# Redesigning a minibinder against an F5/8 type C domain protein

Our target was an F5/8 type C domain-containing protein from Sporadotrichida.

Target sequence: MEVKCATSFDERFDPNNVLNKDSKKFWVTTGLYPHELLIDLGGTKPINEIKFISTGARKIVIEGCKTTNASEFKKVGESKELMNKTGIQNETVRLTDAAPYCLIKFTIQEGWDDFTSVHNIDFN

Starting binder: GKTLLERIVEEAKKKGIGGVSKVEIDGKEREVTQLSDNRYSVRVDSNEAMNIAIKILDKESSDKVKMAYIYRFEEDGEKYAIIQIKLKQ

Structure prediction before any mutation:
Amino acid sequence: MEVKCATSFDERFDPNNVLNKDSKKFWVTTGLYPHELLIDLGGTKPINEIKFISTGARKIVIEGCKTTNASEFKKVGESKELMNKTGIQNETVRLTDAAPYCLIKFTIQEGWDDFTSVHNIDFN
Amino acid sequence: GKTLLERIVEEAKKKGIGGVSKVEIDGKEREVTQLSDNRYSVRVDSNEAMNIAIKILDKESSDKVKMAYIYRFEEDGEKYAIIQIKLKQ
């Protein structure tokens, strides 16, 4: 499982840190929204829900692709508007189409500030 | 046939590091540049950048790519993006 594409990065805060459970490692977004991660699951993985830990995010959209054909991405979930009053956002998005997927696109559609961070994305 | 990644790399190399060549992608001529021995860039419209990046990272090409990066810019109301491709070698 690896991040193959990211819309922003700082070398200190590598996008692949979202797949690491070490709380001291995270990805920080830079530049303009939306911020997108293309995640290759390393084969086909059944996914019912996605859990993530973030700061500063406002709206998350989840898209999935059941094949290696990238033209077949479909929206499979979205977050509610996330609160930013306590800092850490720990959220679960249940997929509207729980299925085996090859690729996931995790999109920070909107944020509360110019920067967001993502500390972990977990696929169940 | 040649993959989109192969077409980008081959065309970008023709002008050397920093030189600008062109490759047709999705019906438009796109500027492509070799940035270093293992880094290449493609200039695209901002709203199509992820879709084009996904096409570059097709099944045959994905294993050759360490990562692709999308940098989005807005200048004078015009939105564009640079897809930077870092190869494993």
């Amino acid at each position: 499982m690896e991040v193959k594409c990211a819309t922003s990065f700082d070398e200190r805060f590598d996008p692949n840190n979202v797949l690491n459970k070490d709380s001291k490692k995270f990805w920080v977004t830079t530049g303009l929204y939306p911020h997108e991660l293309l995640i290759d699951l390393g084969g086909t993985k059944p996914i019912n829900e996605i859990k993530f830990i973030s700061t500063g995010a406002r709206k998350i959209v989840i898209e999935g692709c059941k094949t290696t054909n990238a033209s077949e991405f479909k929206k499979v979930g979205e977050s509610k508007e996330l609160m930013n009053k306590t800092g850490i956002q720990n959220e679960t998005v249940r997929l509207t189409d729980a299925a085996p997927y090859c690729l996931i696109k995790f999109t920070i559609q909107e944020g509360w500030d110019d920067f967001t961070s993502v500390h972990n994305i977990d696929f169940n | 046939g040649k993959t989109l990644l192969e077409r980008i790399v081959e065309e970008a190399k023709k002008k050397g590091i920093g030189g600008v060549s062109k490759v047709e992608i999705d019906g438009k001529e796109r500027e492509v540049t070799q940035l270093s021995d293992n880094r290449y860039s493609v200039r695209v419209d901002s709203n199509e950048a992820m879709n084009i990046a996904i096409k570059i990272l097709d099944k045959e090409s994905s294993d050759k790519v360490k990562m692709a990066y999308i940098y989005r810019f807005e200048e004078d109301g015009e939105k564009y993006a640079i897809i930077q491709i870092k190869l494993k070698q």

Every structure and binding effect here is a model's prediction, presumably a sensible estimate, but never a measurement.

## 1. S62R/M67S/A68L

We began with three binder residues. S62 hydrogen-bonded through backbone to target K4, M67 lay against target V3, C5, A6 and P15, and A68 paired its backbone with target K4 and A6 while touching C5.

The calculation disfavored the replacements, so the starting design remained our reference, the running best. L68 preserved the pairing, but R62 and S67 only grazed the target. Losing methionine's nonpolar bulk may have contributed.

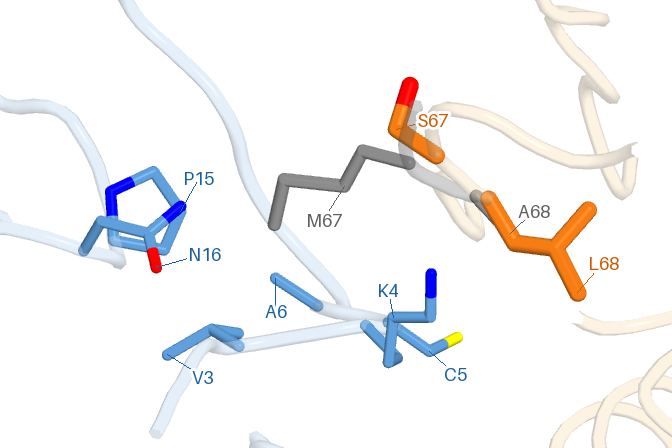
A68L and M67S near target V3, K4, C5, A6 and P15, with old side chains gray, new ones orange and target residues blue. These views use one predicted model apiece and draw its polar contacts as dashes; the text goes by what most predictions agree on, which may be fewer bonds.

## 2. A53S/L57Y/A68R

In the binder's second helix, A53 brushed target C5. Loop residue L57 rested on target K4, and A68 made its backbone pairing.

This variant was far less likely to bind, by the model, and was dropped. No reliable pose emerged, so we can only suspect that arginine was a poor neighbor for target C5 and the positively charged K4.

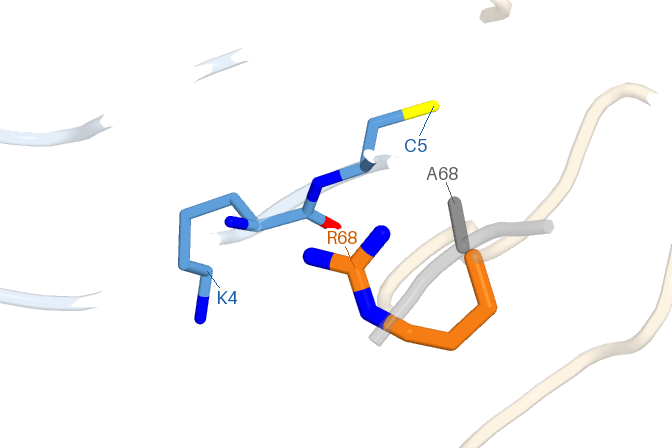
A68R beside target K4 and C5, with the variant laid onto the earlier design's pose.

## 3. M67L/A68I

Here we returned to the binder's fourth strand, where M67 covered target V3, C5, A6 and P15, and A68 touched target C5.

The pair was computed to be highly favorable and became the reference. L67 settled against target V3, K4, C5 and F9, I68 retained alanine's contacts, and binder Y69 gained target T7 and S8. Branched hydrophobic side chains probably suited this strand pairing, with isoleucine especially inclined to form strands, though neither replacement was tested alone.

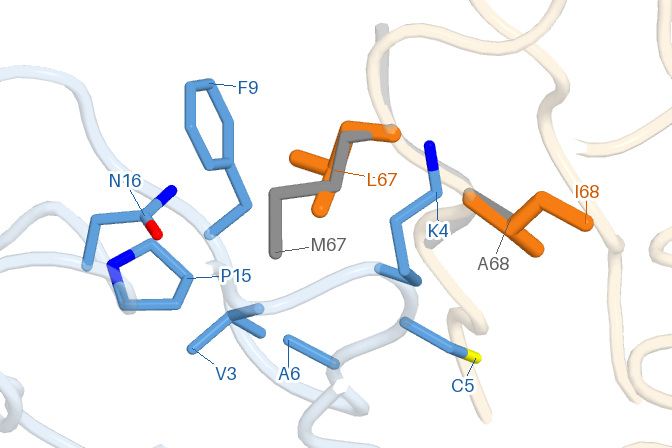
M67L and A68I among target V3, K4, C5, A6, F9, P15 and N16.

## 4. I54L/S62F

Binder I54, on the second helix, leaned on target A70 and F73, while S62 offered only its backbone hydrogen bond to target K4.

The calculation favored this pair, and we carried both forward. L54 also reached target L38. F62 kept the hydrogen bond and added packing against target K4, D40 and L103. Either could have helped: leucine suits helices, and an aromatic ring can cover leucine and the hydrocarbon stem of lysine.

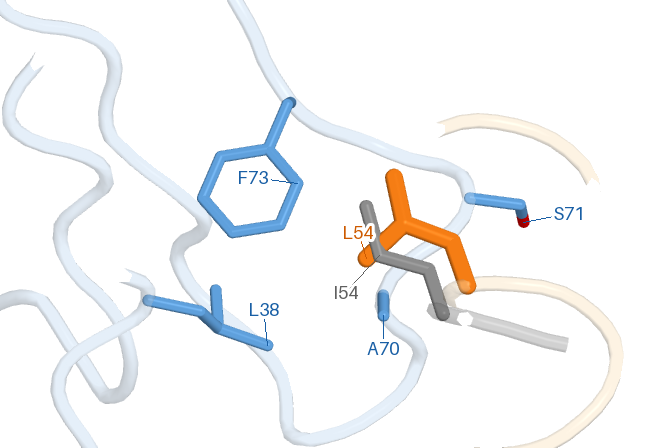
I54L beside target L38, A70, S71 and F73.

## 5. T3S/V23I

Neither binder T3, in a loop, nor V23, in the first strand, had a lasting contact with the target.

The replacements were predicted to be tolerated, with essentially no change, and the reference stayed. The new residues made no steady contact either, as one might expect of conservative changes away from the interface.

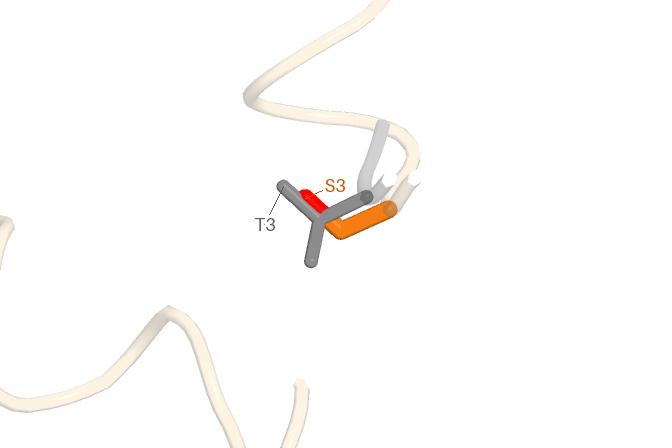
T3S, with no target residue close enough to draw.

## 6. V65K/L67N

Binder loop residue V65 made a backbone hydrogen bond to target K4, and L67 lay across target V3, K4, C5 and F9.

The variant ranked far worse, and we set it aside. The model could not place it with confidence. Plausibly, asparagine served the nonpolar patch poorly, or the added lysine repelled target K4.

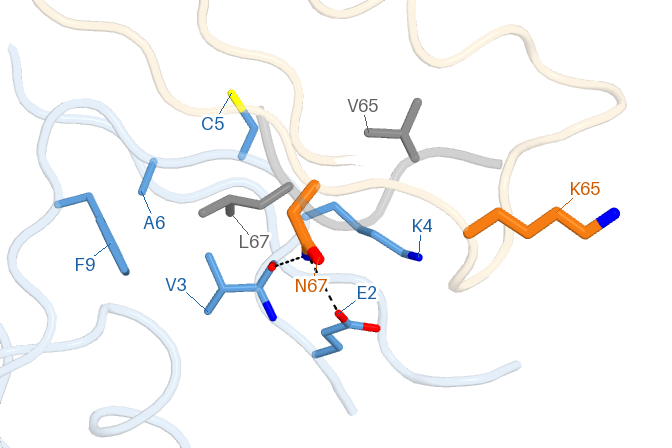
L67N and V65K near target E2, V3, K4, C5, A6 and F9.

## 7. L54I/L67E/I70L

Binder L54 touched target L38, A70 and F73, and L67 occupied the patch around target V3. Farther along the fourth strand, I70 contacted target C5 and T7 and paired its backbone with A6.

These replacements were predicted to be very damaging and were discarded. L70 kept isoleucine's contacts, but I54 lacked target L38 and E67 merely skimmed V3 and K4. Putting a charge on the nonpolar patch seemed the likeliest cost.

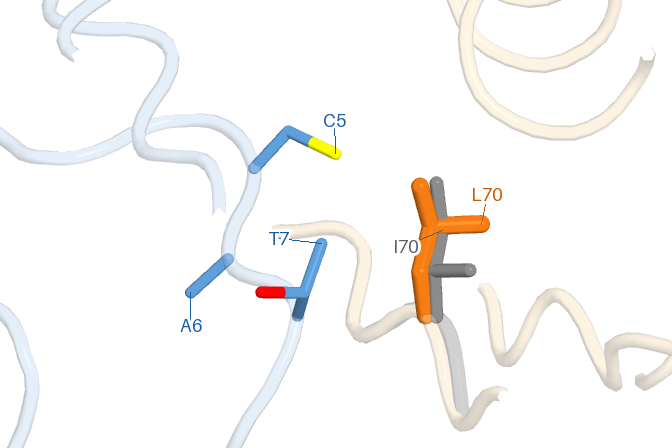
I70L against target C5, A6 and T7.

## 8. L54G/V65W

Again we had binder L54 against target L38, A70 and F73, and V65 bonded through backbone to target K4.

The calculation strongly disfavored the pair, leaving the reference in place. There was no trustworthy pose to inspect. Glycine removes the packing side chain and tends to loosen helices, while tryptophan may have crowded the loop.

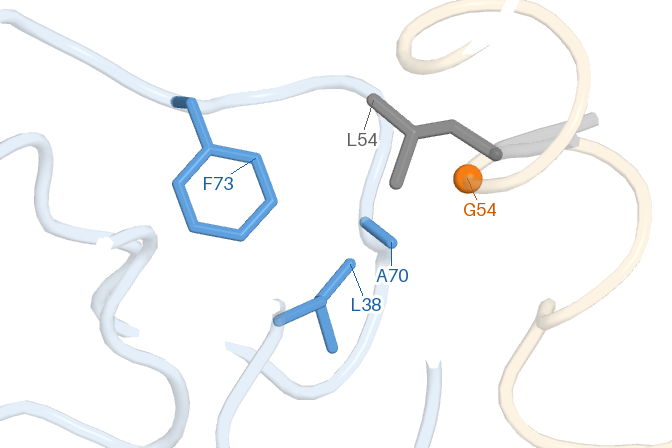
L54G near target L38, A70 and F73.

## 9. M50Q/R72Y

From the binder's second helix, M50 pressed against target C5, E36 and K105. R72, on the fourth strand, formed a salt bridge with target E36 and hydrogen-bonded to the backbone of P34.

Binding became far less likely, by the model, and neither replacement was kept. The binder's placement was uncertain, but tyrosine cannot supply that salt bridge, and glutamine is a more polar partner for target C5. Either might have mattered.

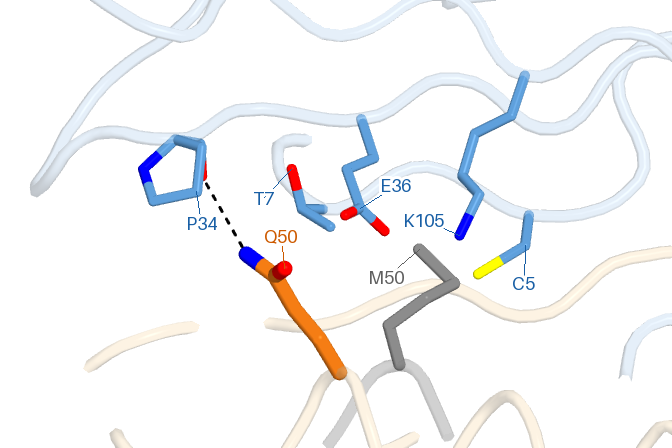
M50Q among target C5, T7, P34, E36 and K105.

## 10. K66A/Y69R/I70L

Along the binder's fourth strand, K66 brushed target V3 and K4, Y69 covered target T7, S8 and F9, and I70 met target C5, A6 and T7.

The set was computed to be highly unfavorable and was dropped. A66 stayed peripheral, R69 only grazed target A6, L70 lost target C5, and binder L54 lost target L38. Removing the aromatic ring from beside target F9 was a plausible cause.

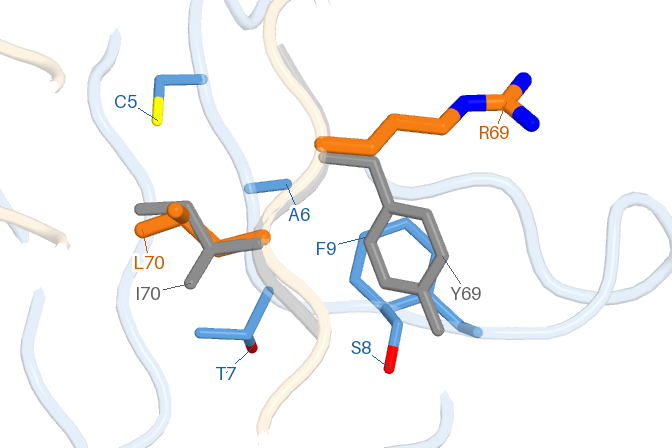
I70L and Y69R along target C5, A6, T7, S8 and F9.

## 11. F62Q/I68S

Binder F62 lay over target K4, D40 and L103, while I68 touched target C5 and paired with the backbone of K4 and A6.

This one ranked far below the reference, which we retained. No dependable complex was predicted. Both replacements traded hydrophobic bulk for polarity, perhaps weakening the packing around the backbone hydrogen bonds.

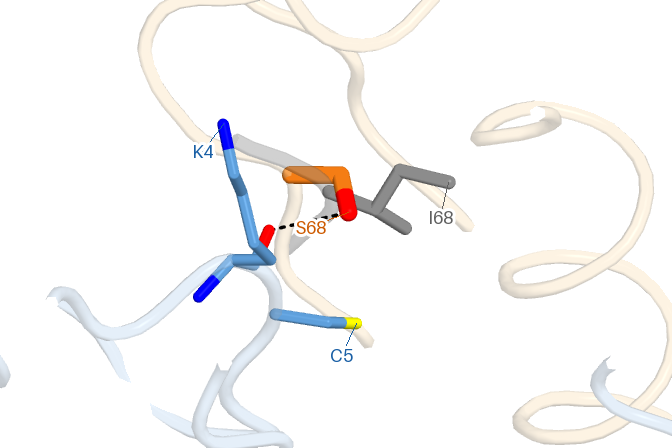
I68S beside target K4 and C5.

## 12. L57F/F62H/I70L

By now binder L57 only brushed target L38 and A70. F62 covered target K4, D40 and L103, and I70 sat against target C5 and T7.

The model judged the combination very damaging, so it went no further. F57 gained packing on target K4 and L38, and L70 preserved isoleucine's contacts. H62 hydrogen-bonded to target D40 but lost phenylalanine's contacts, and binder L67 lost target V3. The new interactions apparently did not repay those losses.

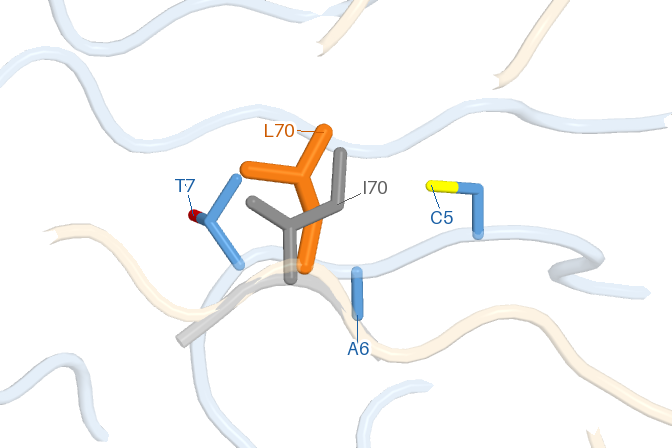
I70L next to target C5, A6 and T7.

## 13. L57M/D63V

Both positions were in a binder loop, where L57 lightly touched target L38 and A70, and D63 had no stable partner on the target.

The variant ranked worse and was not kept. Yet M57 packed against target K4 and L38, while V63 remained unengaged. The contacts did not explain this result.

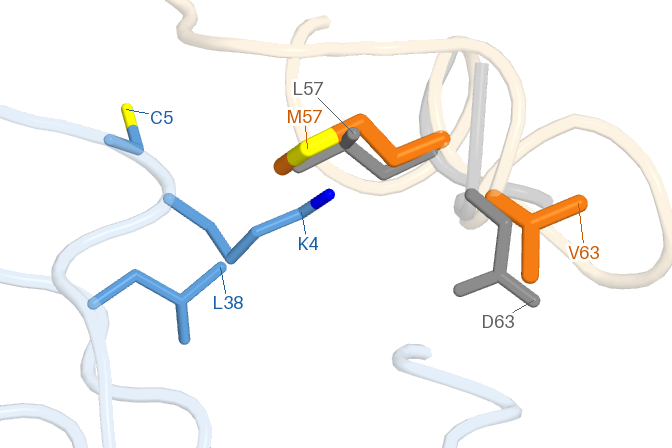
L57M and D63V near target K4, C5 and L38.

## 14. K66L/L67E/F73E

Binder K66 skimmed target V3 and K4, L67 filled the patch reaching to target F9, and the binder's own F73 grazed target L32.

The calculation strongly disfavored the set, and the reference stood. L66 and E67 scarcely met target K4, and E73 stayed marginal. Binder Y69 exchanged target T7 and S8 for A6. As in round 7, glutamate seemed a poor substitute for leucine's packing.

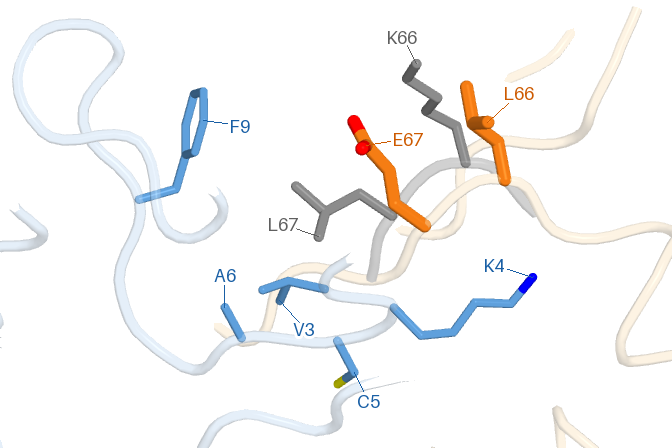
L67E and K66L near target V3, K4, C5, A6 and F9.

## 15. L57N/L67I

Binder L57 made only glancing contact with target L38 and A70, whereas L67 engaged target V3, K4, C5 and F9.

The pair was computed to be very unfavorable and was rejected. N57 grazed target K4, and I67 held only V3 and K4. Binder Y69, Y71 and R72 gained contacts with target P15, G31 and L32, respectively, while binder L54, F62 and Y69 lost target L38, L103 and T7. This suggested a shifted binder, so shape at 67 may have mattered as well as hydrophobicity.

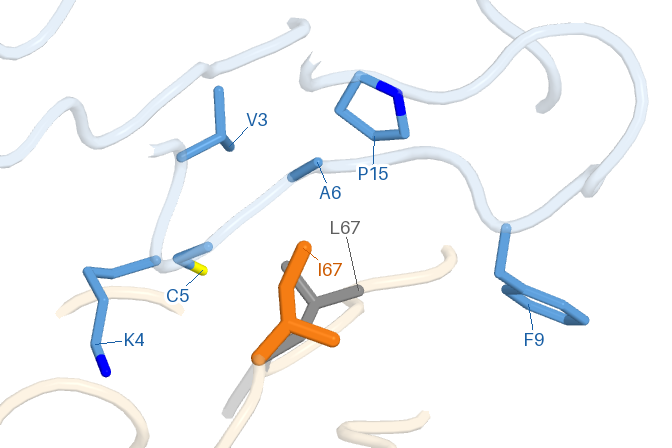
L67I among target V3, K4, C5, A6, F9 and P15.

## 16. V65W/I70Y

Binder V65 and I70 made backbone hydrogen bonds to target K4 and A6, respectively, and I70 also touched target C5 and T7.

The model found this variant far less likely to bind, and we left it behind. It yielded no convincing pose. Large aromatic rings may not have fitted along the paired strands.

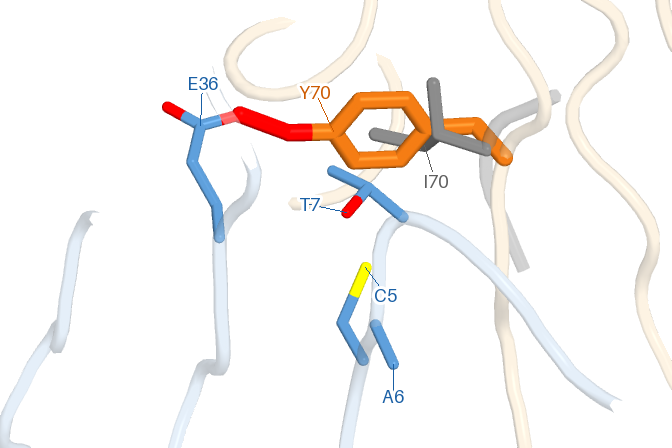
I70Y near target C5, A6, T7 and E36.

## 17. L67D/R72A/E74R

Binder L67 covered the patch from target V3 to F9, R72 bonded to target P34 and E36, and E74 brushed target L32.

The replacements were predicted to be damaging and were not adopted. D67 hardly touched the target, A72 disengaged, and R74 stayed marginal. Binder L54 lost target L38, and Y69 traded target T7 and S8 for A6. A new salt bridge from binder K66 to target E2, and F62 packing on target T68, may have softened the loss.

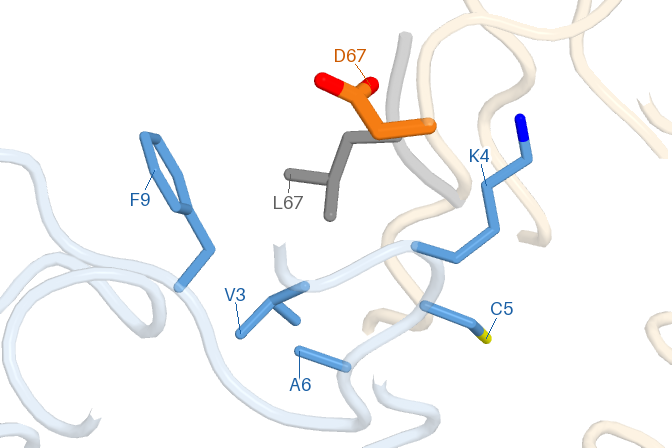
L67D beside target V3, K4, C5, A6 and F9.

## 18. I70L/Y71R/Y80K

Binder I70 rested on target C5 and T7 and paired with A6. Neither its neighbor Y71 nor Y80, on the fifth strand, touched the target consistently.

This combination was predicted to be advantageous and became the reference. L70 reproduced isoleucine's contacts, R71 just reached target T7, and K80 stayed clear, so the contacts offered little explanation. I70L had also appeared in three variants that ranked far worse, and we could not credit it alone.

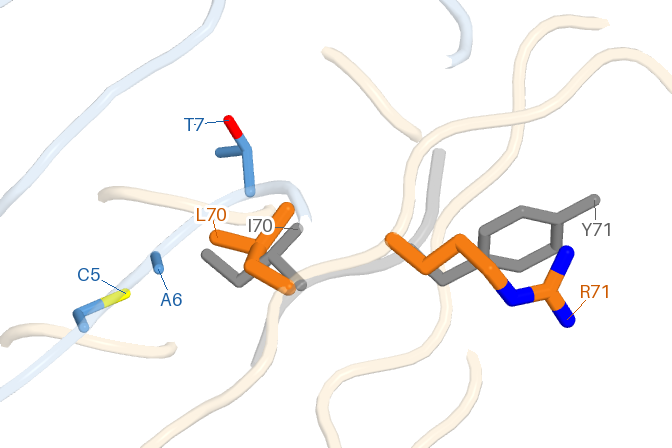
I70L and Y71R beside target C5, A6 and T7.

## 19. L54R/V65E

Binder L54 now sat against target A70 and F73, and V65 still made its backbone hydrogen bond to target K4.

The pair ranked far worse and was discarded. Without a credible pose the cause remained uncertain, though arginine's charge probably suited that hydrophobic patch poorly.

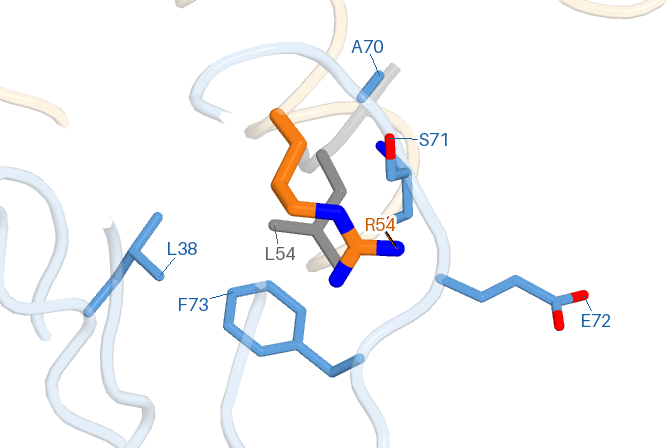
L54R near target L38, A70, S71, E72 and F73.

## What the predictions favored

The best design came from round 18 and carried I54L/S62F/M67L/A68I/I70L/Y71R/Y80K. It ranked far better than the start, with a confidently predicted interface.

Final binder: GKTLLERIVEEAKKKGIGGVSKVEIDGKEREVTQLSDNRYSVRVDSNEAMNIALKILDKESFDKVKLIYLRRFEEDGEKKAIIQIKLKQ

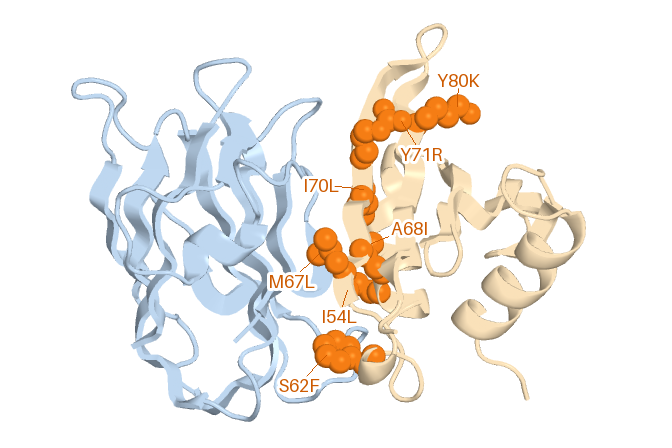
The whole final complex, with the target pale blue, the binder pale orange and side chains that differ from the start as orange spheres.

So what did this target want? The predictions favored a binder strand paired with the backbone of target K4 and A6 through positions 68 and 70, and lined with hydrophobic side chains. That meant leucine at 67 against target V3, K4 and F9, isoleucine at 68 on C5, tyrosine at 69 over T7, S8 and F9, and leucine or isoleucine at 70 against C5 and T7.

Around that strand, the favored binder placed M50 on target C5, E36 and K105, L54 on target A70 and F73, and F62 on target K4, D40 and L103. Binder V65 kept a backbone hydrogen bond to target K4, and R72 supplied a positive charge for target E36.

Because replacements always came in groups, the warnings apply to combinations. The calculation disfavored those with polar or charged residues at 50, 62 or 67 through 69, glycine or arginine at 54, tryptophan or a charge at 65, tyrosine at 70, or no arginine at 72. Even isoleucine at 67 came with a large predicted loss, and extra packing at 57 brought no predicted gain in the variants tried.